# Side-chain substitutions in a minibinder against polyribonucleotide nucleotidyltransferase

Target sequence, from bacterial polyribonucleotide nucleotidyltransferase: MIEIQDDGSVTISCVSNEGAQAAKAKIEAITAEVEVGKVYDGTVVRLLDFGAIVNIMPGRDGLLHVSQIANERVNNVADYVKEGQAVRVKVLETDERGKIRLSMKALLEQQNAG

Starting sequence of the 81-residue minibinder: SNYMKKAVRKYRPAMKAAIKEFKKEAKGSNLEDLELFDLLYKLLIKAIGEPEEDAIELFEYFYFRASDPYDMMELMEEAAQ

Here is the predicted structure of the unmutated complex.
């Protein structure tokens, strides 16, 4: 929610505070497009046998597929991530339907480069 | 993709079996979409068996082409015909 100060005389273009900054960030997240190749700080919202659903922006969830969780075979998703856990994920692909492919594995590769 | 077309042909009977069981188990279930996707996954794993990786890849292929679990079932059914 945007909170614009209603008194008009103080807030029409110049006044901001911590509440306004938080509201601005929320609006930008709602209107932002998901970018392929970009890394997001997401939250695990659901565990499934085929992966985990991760929220990366308000209203935008992606699939962290079981094959993308680690550099090893993942037999049980719950052994690697938990509901509510903050995770860093890279967007590998998006489609026209709004489905988003996420990867933790891709970031492990980046960390170990060098 | 040629790999997916070959995988569909190889696993056509298993895909048909998974779809048949999905229709049976999903009917009247009150499962939400994510649970229905998970059901399809489990049934495909069961029907294909080994290697499990082929079921995983087939599921991912159809999941990312589908709007919802019933759309996914229809895409799988069409591909398996």
């Amino acid at each position: 929610m945007i909170e614009i100060q209603d008194d008009g005389s103080v807030t029409i273009s110049c006044v901001s505070n911590e509440g306004a900054q938080a509201a601005k960030a929320k609006i930008e997240a709602i209107t932002a497009e998901v970018e392929v190749g970009k890394v997001y700080d997401g939250t695990v919202v659901r565990l499934l046998d085929f992966g985990a659903i991760v929220n990366i922006m308000p209203g935008r969830d992606g699939l962290l597929h079981v094959s993308q969780i680690a550099n090893e075979r993942v037999n049980n998703v719950a052994d690697y991530v938990k509901e509510g856990q903050a995770v860093r994920v890279k967007v590998l692909e998006t489609d026209e339907r709004g489905k988003i492919r996420l990867s933790m594995k891709a970031l492990l590769e980046q960390q170990n480069a060098g | 993709s040629n790999y997916m077309k070959k995988a569909v042909r190889k696993y056509r009977p298993a895909m048909k079996a998974a779809i048949k069981e999905f229709k049976k188990e999903a009917k009247g279930s009150n499962l939400e979409d994510l649970e229905l996707f998970d059901l399809l996954y489990k049934l495909l794993i069961k029907a294909i068996g080994e290697p499990e990786e082929d079921a995983i890849e087939l599921f991912e292929y159809f999941y990312f082409r589908a709007s919802d679990p019933y759309d996914m079932m229809e895409l799988m059914e069409e591909a398996a015909q």

The site lay across several target strands and loops and a short helix. Its nonpolar residues included L48, F50, I53 and L63, with charged R46, D49, R73, R97, K99 and R101 around them. The binder met this surface through helices 2 and 3 and their neighboring loops.

All structures here were modeled, and every statement about binding is a prediction drawn from those models, not a measurement. Each mutant was compared with the parent sequence, meaning the best design up to that point.

## The D49 loop and the charged rim

The first mutant, D to Y at position 38 and A to D at position 66, gave a large loss in predicted affinity. D38, in helix 2, had hydrogen-bonded to the backbone of target D49 despite their like charges, while the backbone of loop residue A66 had bonded to target K99. The mutant could not be placed reliably. Tyrosine may have been too bulky, but either substitution could have been responsible.

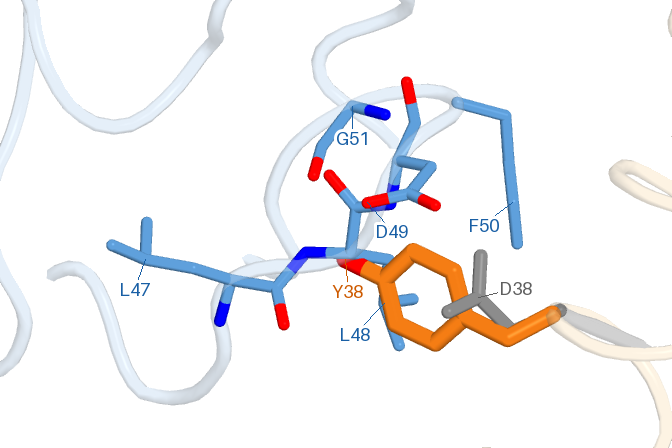
D38Y laid onto the parent's pose beside target L48, D49 and F50, with the old side chain gray, the new one orange and target residues blue. Throughout, dashed lines are the polar contacts of just the one model drawn; the text goes by what most predictions agree on, which may be fewer bonds.

Against the target, the mutant with E to L at position 32 and F to H at position 64 was predicted to perform far worse than the parent sequence. Leucine could not keep the salt bridge from loop residue E32 to target R46. In helix 3, F64 had rested against target L63, K99 and R101, whereas the smaller, more polar histidine reached only R101. The binder shifted, and its K42 lost a salt bridge to target D49.

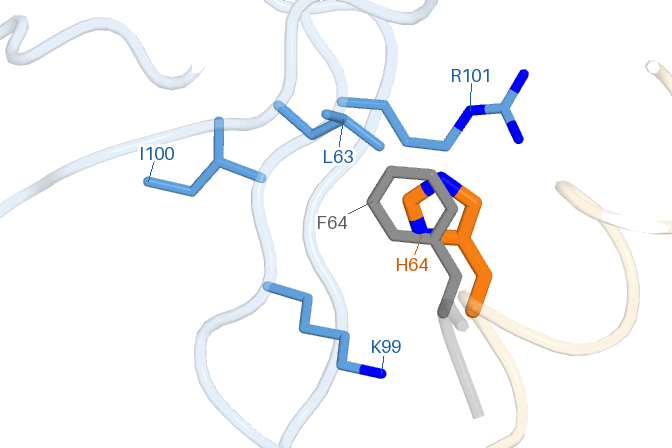
F64H near target L63, K99 and R101.

With E to D at position 52 and E to K at position 60, the binder likely ranked far below the parent sequence. The shorter D52, in a loop, only grazed target R73, with which E52 had paired. K60, in helix 3, still lay against target H65 but replaced a salt bridge to R101 with a presumably repulsive like charge. The binder's E53 and K42 also lost their salt bridges.

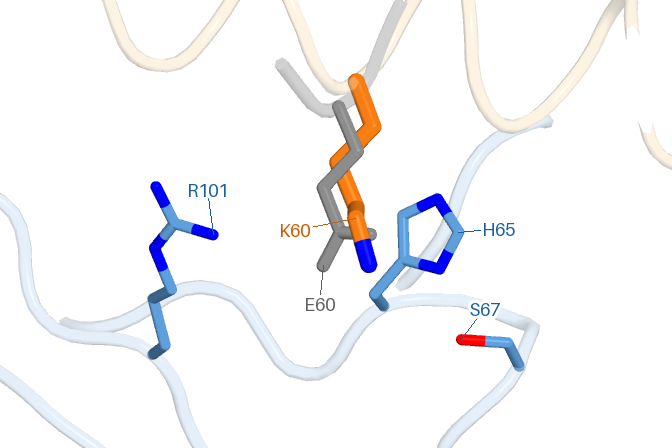
E60K near target H65, S67 and R101.

Substituting D to F at position 38 and Y to F at position 41 was predicted to be strongly destabilizing for binding. Both parent residues had lain against target D49 and F50, and no dependable pose emerged without them. The phenylalanines removed polar groups from this face of helix 2. An aromatic at position 38 had again accompanied a lost pose, though never on its own.

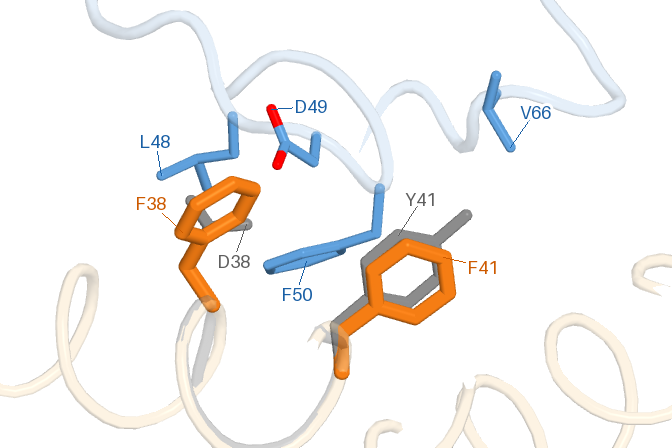
D38F and Y41F laid onto the parent's pose beside target L48, D49, F50 and V66.

The pair E to L at position 53 and E to R at position 60 brought a loss in predicted affinity. E53, in helix 3, had formed a salt bridge with target R73, and leucine found no lasting partner. R60 kept the contact with target H65 but, like lysine, set a positive charge beside R101.

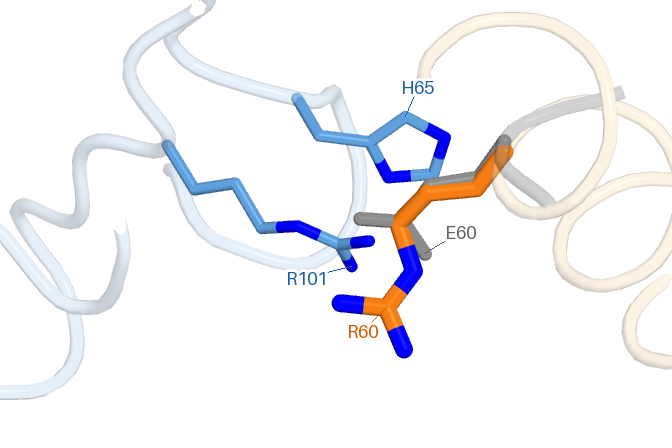
E60R beside target H65 and R101.

A mutant carrying E to M at position 52 and E to D at position 60 was expected to perform on par with the parent sequence, which was retained. D60 preserved both the packing on target H65 and the bridge to R101, suggesting that charge mattered more here than length. M52 lay against target R73 while the binder's E50 took over the salt bridge, a plausible compensation. Binder F64 traded target L63 for E93.

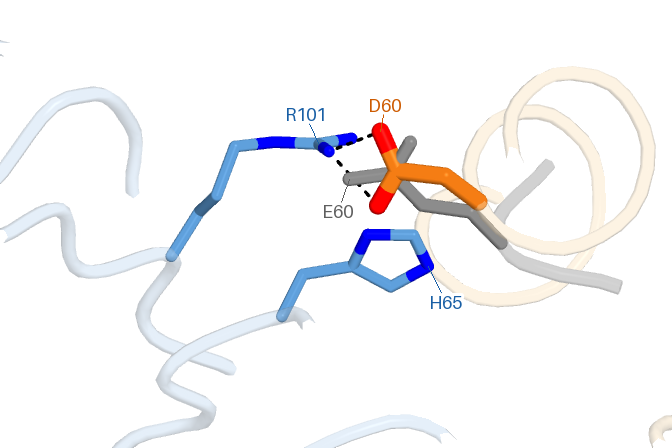
E60D beside target H65 and R101.

## The nonpolar patch and the R97 loop

With L to Q at position 34 and S to Q at position 67, the binder was predicted to rank far below the parent sequence. L34, in helix 2, had covered target L48 and I53, and the binder's loop residue S67 had hydrogen-bonded to target R97. The model gave no trustworthy pose. A polar amide probably suited the hydrophobic patch poorly, although the longer side chain at position 67 may also have contributed.

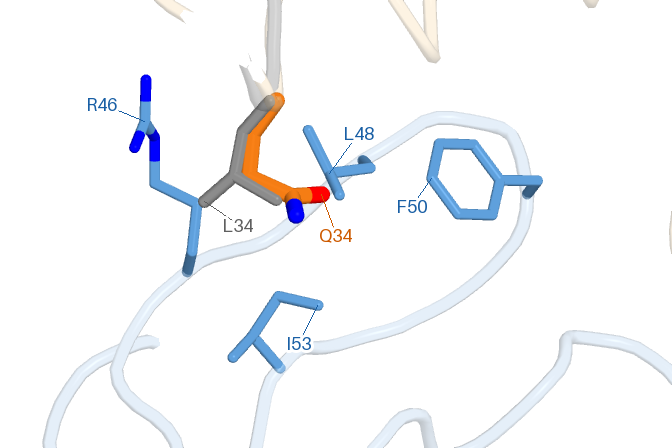
L34Q laid onto the parent's pose near target R46, L48, F50 and I53.

Changing Y to W at position 63 and F to H at position 64 was computed to destabilize binding. In helix 3, W63 kept the tyrosine's contacts with target F50 and L63, and added packing and a backbone hydrogen bond to K99. H64, however, gave up the phenylalanine's packing and made only a backbone bond to target R97. That loss may have outweighed anything the larger neighboring ring supplied.

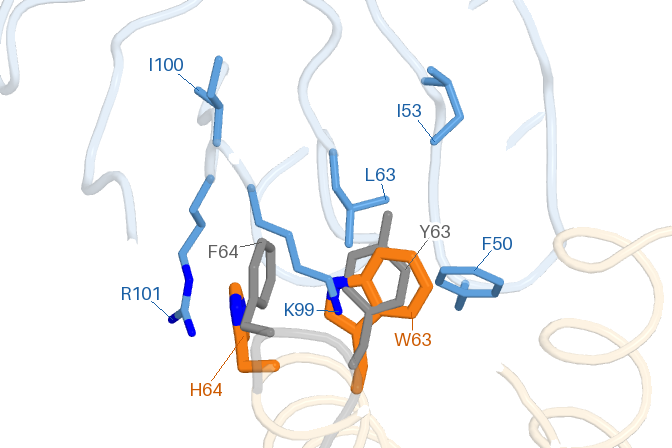
Y63W and F64H among target F50, I53, L63, K99 and R101.

Predicted affinity fell sharply for Y to M at position 41 together with S to A at position 67. Methionine removed the ring that had lain on target D49 and F50, and alanine lacked a hydroxyl to offer target R97. The resulting pose was too uncertain to show which mattered more.

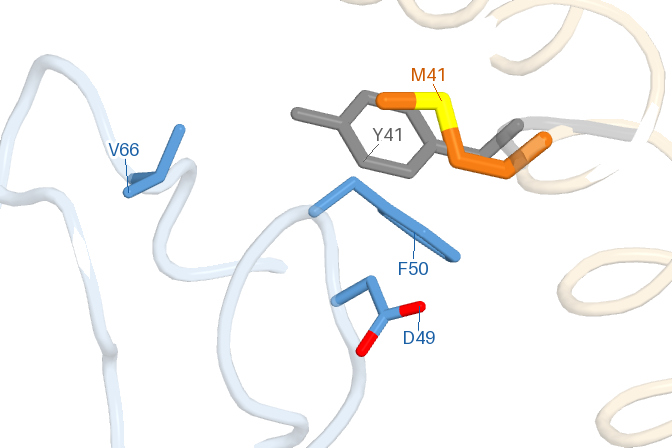
Y41M near target D49, F50 and V66.

The mutant with F to Y at position 59 and E to V at position 60 performed far worse than the parent sequence in the prediction. F59, in helix 3, had packed against target F50, and tyrosine added a hydroxyl there. Valine could not pair with target R101 and generally favors helices less than glutamate does. With no reliable pose, these remained possible explanations only.

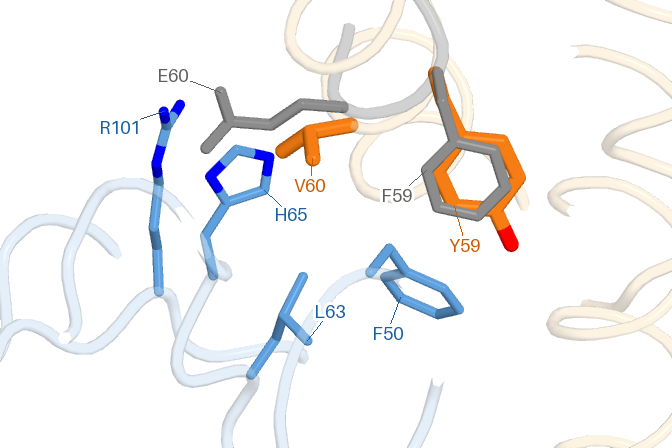
F59Y and E60V near target F50, L63, H65 and R101.

With E to S at position 53 and Y to F at position 63, the binder likely ranked below the parent sequence. S53 lost the bridge to target R73. F63 kept its packing on target F50 and L63 and gained a backbone bond to K99, but neighboring F64 slipped off target L63. New hydrogen bonds elsewhere, including one from binder E60 to target S67, apparently did not compensate.

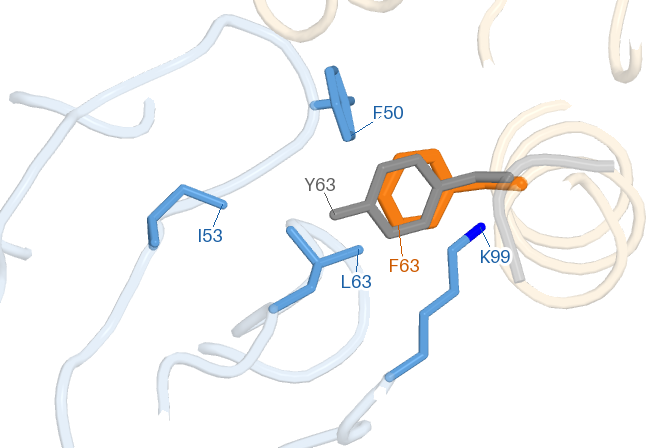
Y63F near target F50, I53, L63 and K99.

The combination of Y to K at position 41 and E to L at position 60 was predicted to be severely destabilizing for binding. Lysine might in principle have paired with target D49, but it removed the ring lying against F50, while leucine removed the charge facing target R101. As with the other mutants lacking Y41, no convincing pose was found.

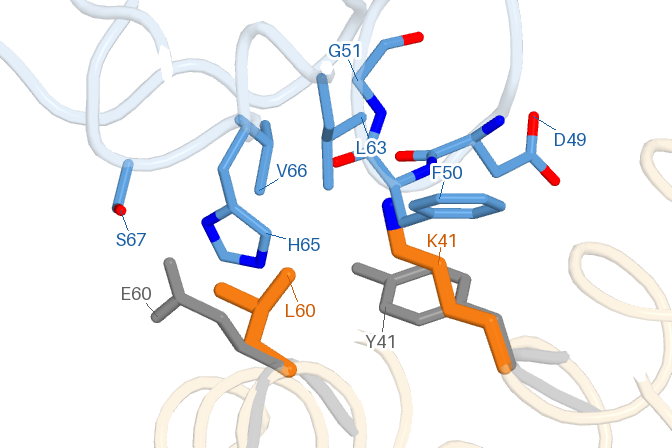
Y41K and E60L laid onto the parent's pose near target D49, F50, H65 and V66.

## F50 and the edges of the site

Substituting F to L at position 59 and E to R at position 78 gave a gain in predicted affinity, and this mutant became the parent sequence. L59 left target F50 and only brushed H65, and position 78, in helix 4, made no lasting target contact before or after. Elsewhere, binder D38 gained a hydrogen bond to the backbone of target F50, Y41 reached target V66, and the P51 backbone bonded to target R73, although E53 lost its salt bridge. The smaller leucine may have let the binder settle differently, but neither substitution was tested alone.

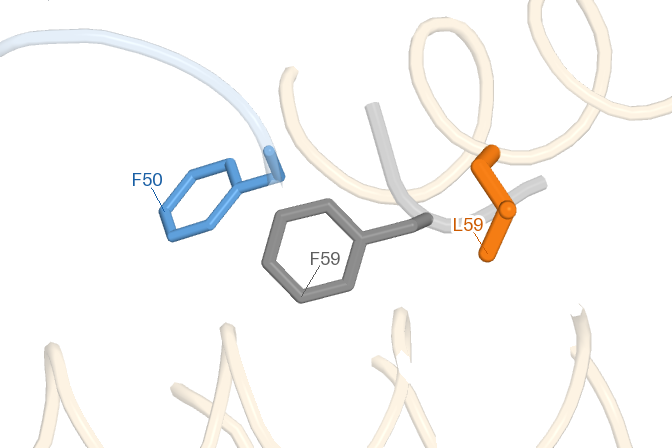
F59L beside target F50.

A mutant with L to F at position 59 and F to W at position 64 was predicted to perform worse than this new parent sequence. F59 returned to target F50, and W64 spread across target E93, T94, D95, K99, I100 and R101 while leaving L63. The recently gained contacts of binder Y41 and P51 disappeared. The larger rings may have disturbed the binder's seating despite touching more of the target.

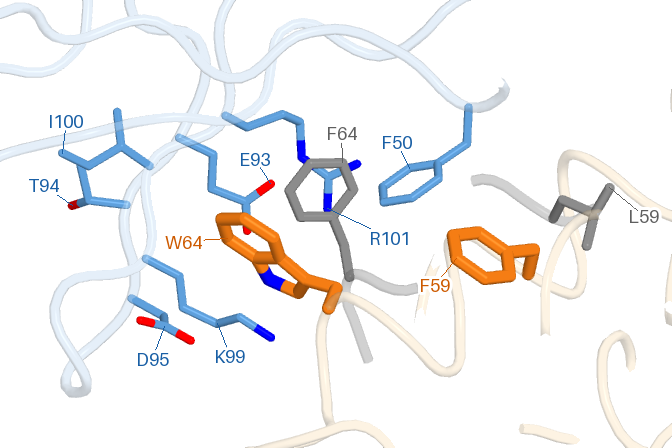
L59F and F64W near target F50, E93, D95, K99 and R101.

With N to G at position 30 and F to Q at position 37, the binder likely ranked below the parent sequence. Loop position 30 had no stable target contact in either form, and Q37, in helix 2, still touched target F50 as F37 had. The contacts alone did not explain the loss. An amide may have been a poorer partner for the ring, or glycine may have loosened the loop.

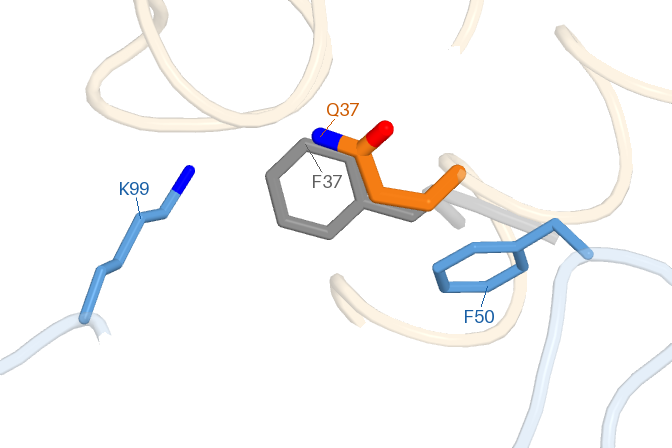
F37Q near target F50 and K99.

Changing E to D at position 32 and R to Q at position 65 was predicted to stabilize binding, and both substitutions were kept. In the parent sequence, E32 no longer held target R46, and the shorter D32 restored that salt bridge. At the end of helix 3, binder R65 had only skimmed target R97, whereas Q65 bonded to it through the backbone. Removing a positive charge near that arginine may also have helped.

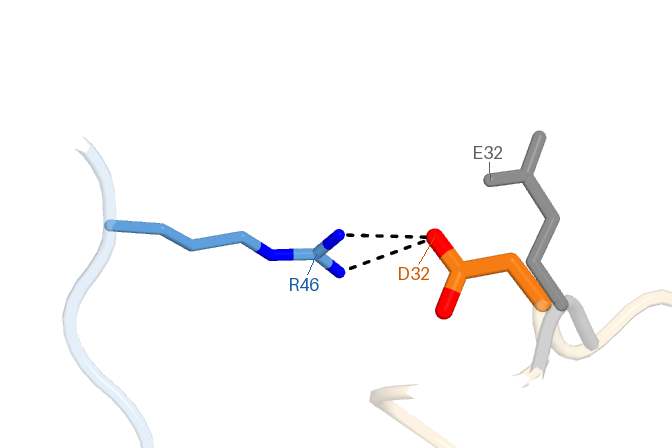
E32D beside target R46.

## What the target wants from a binder

The best design combined E to D at position 32, F to L at 59, R to Q at 65 and E to R at 78. It had a confidently modeled interface and was predicted to bind far better than the starting design.

Final sequence: SNYMKKAVRKYRPAMKAAIKEFKKEAKGSNLDDLELFDLLYKLLIKAIGEPEEDAIELLEYFYFQASDPYDMMELMERAAQ

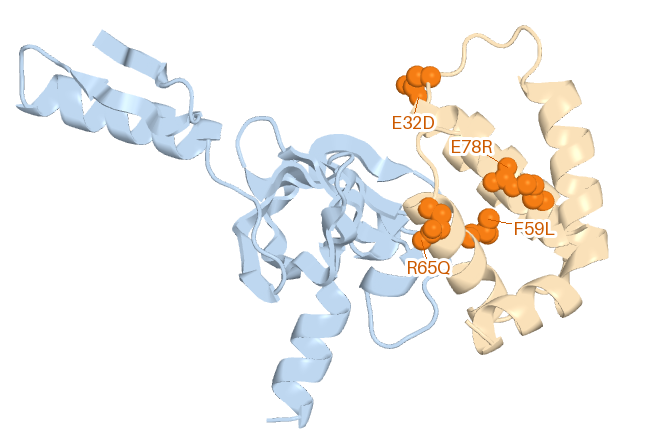
The final complex, with the target pale blue, the binder pale orange and side chains that differ from the start as orange spheres.

Because substitutions came in pairs, each positional preference remained an inference. On binder helix 2, the predictions favored hydrophobic L34 against target L48 and I53, aromatic F37 and Y41 against target F50, and a small hydrogen-bonding D38 at the D49 loop. On helix 3, they favored leucine at 59 and aromatic Y63 and F64 over target L63 and K99.

Around the rim, they favored acids facing the target's arginines, with D32 and E35 at R46 and glutamate or aspartate at position 60 opposite R101. Neutral Q65 and the binder's A66 and S67 supplied hydrogen bonds to the target's R97 loop, while the pairing with R73 seemed more adaptable.

The predictions argued against a positive or hydrophobic residue at 60, an aromatic at 38, glutamine at 34 or 37, histidine or tryptophan at 64, and replacing Y41 or the binder's S67.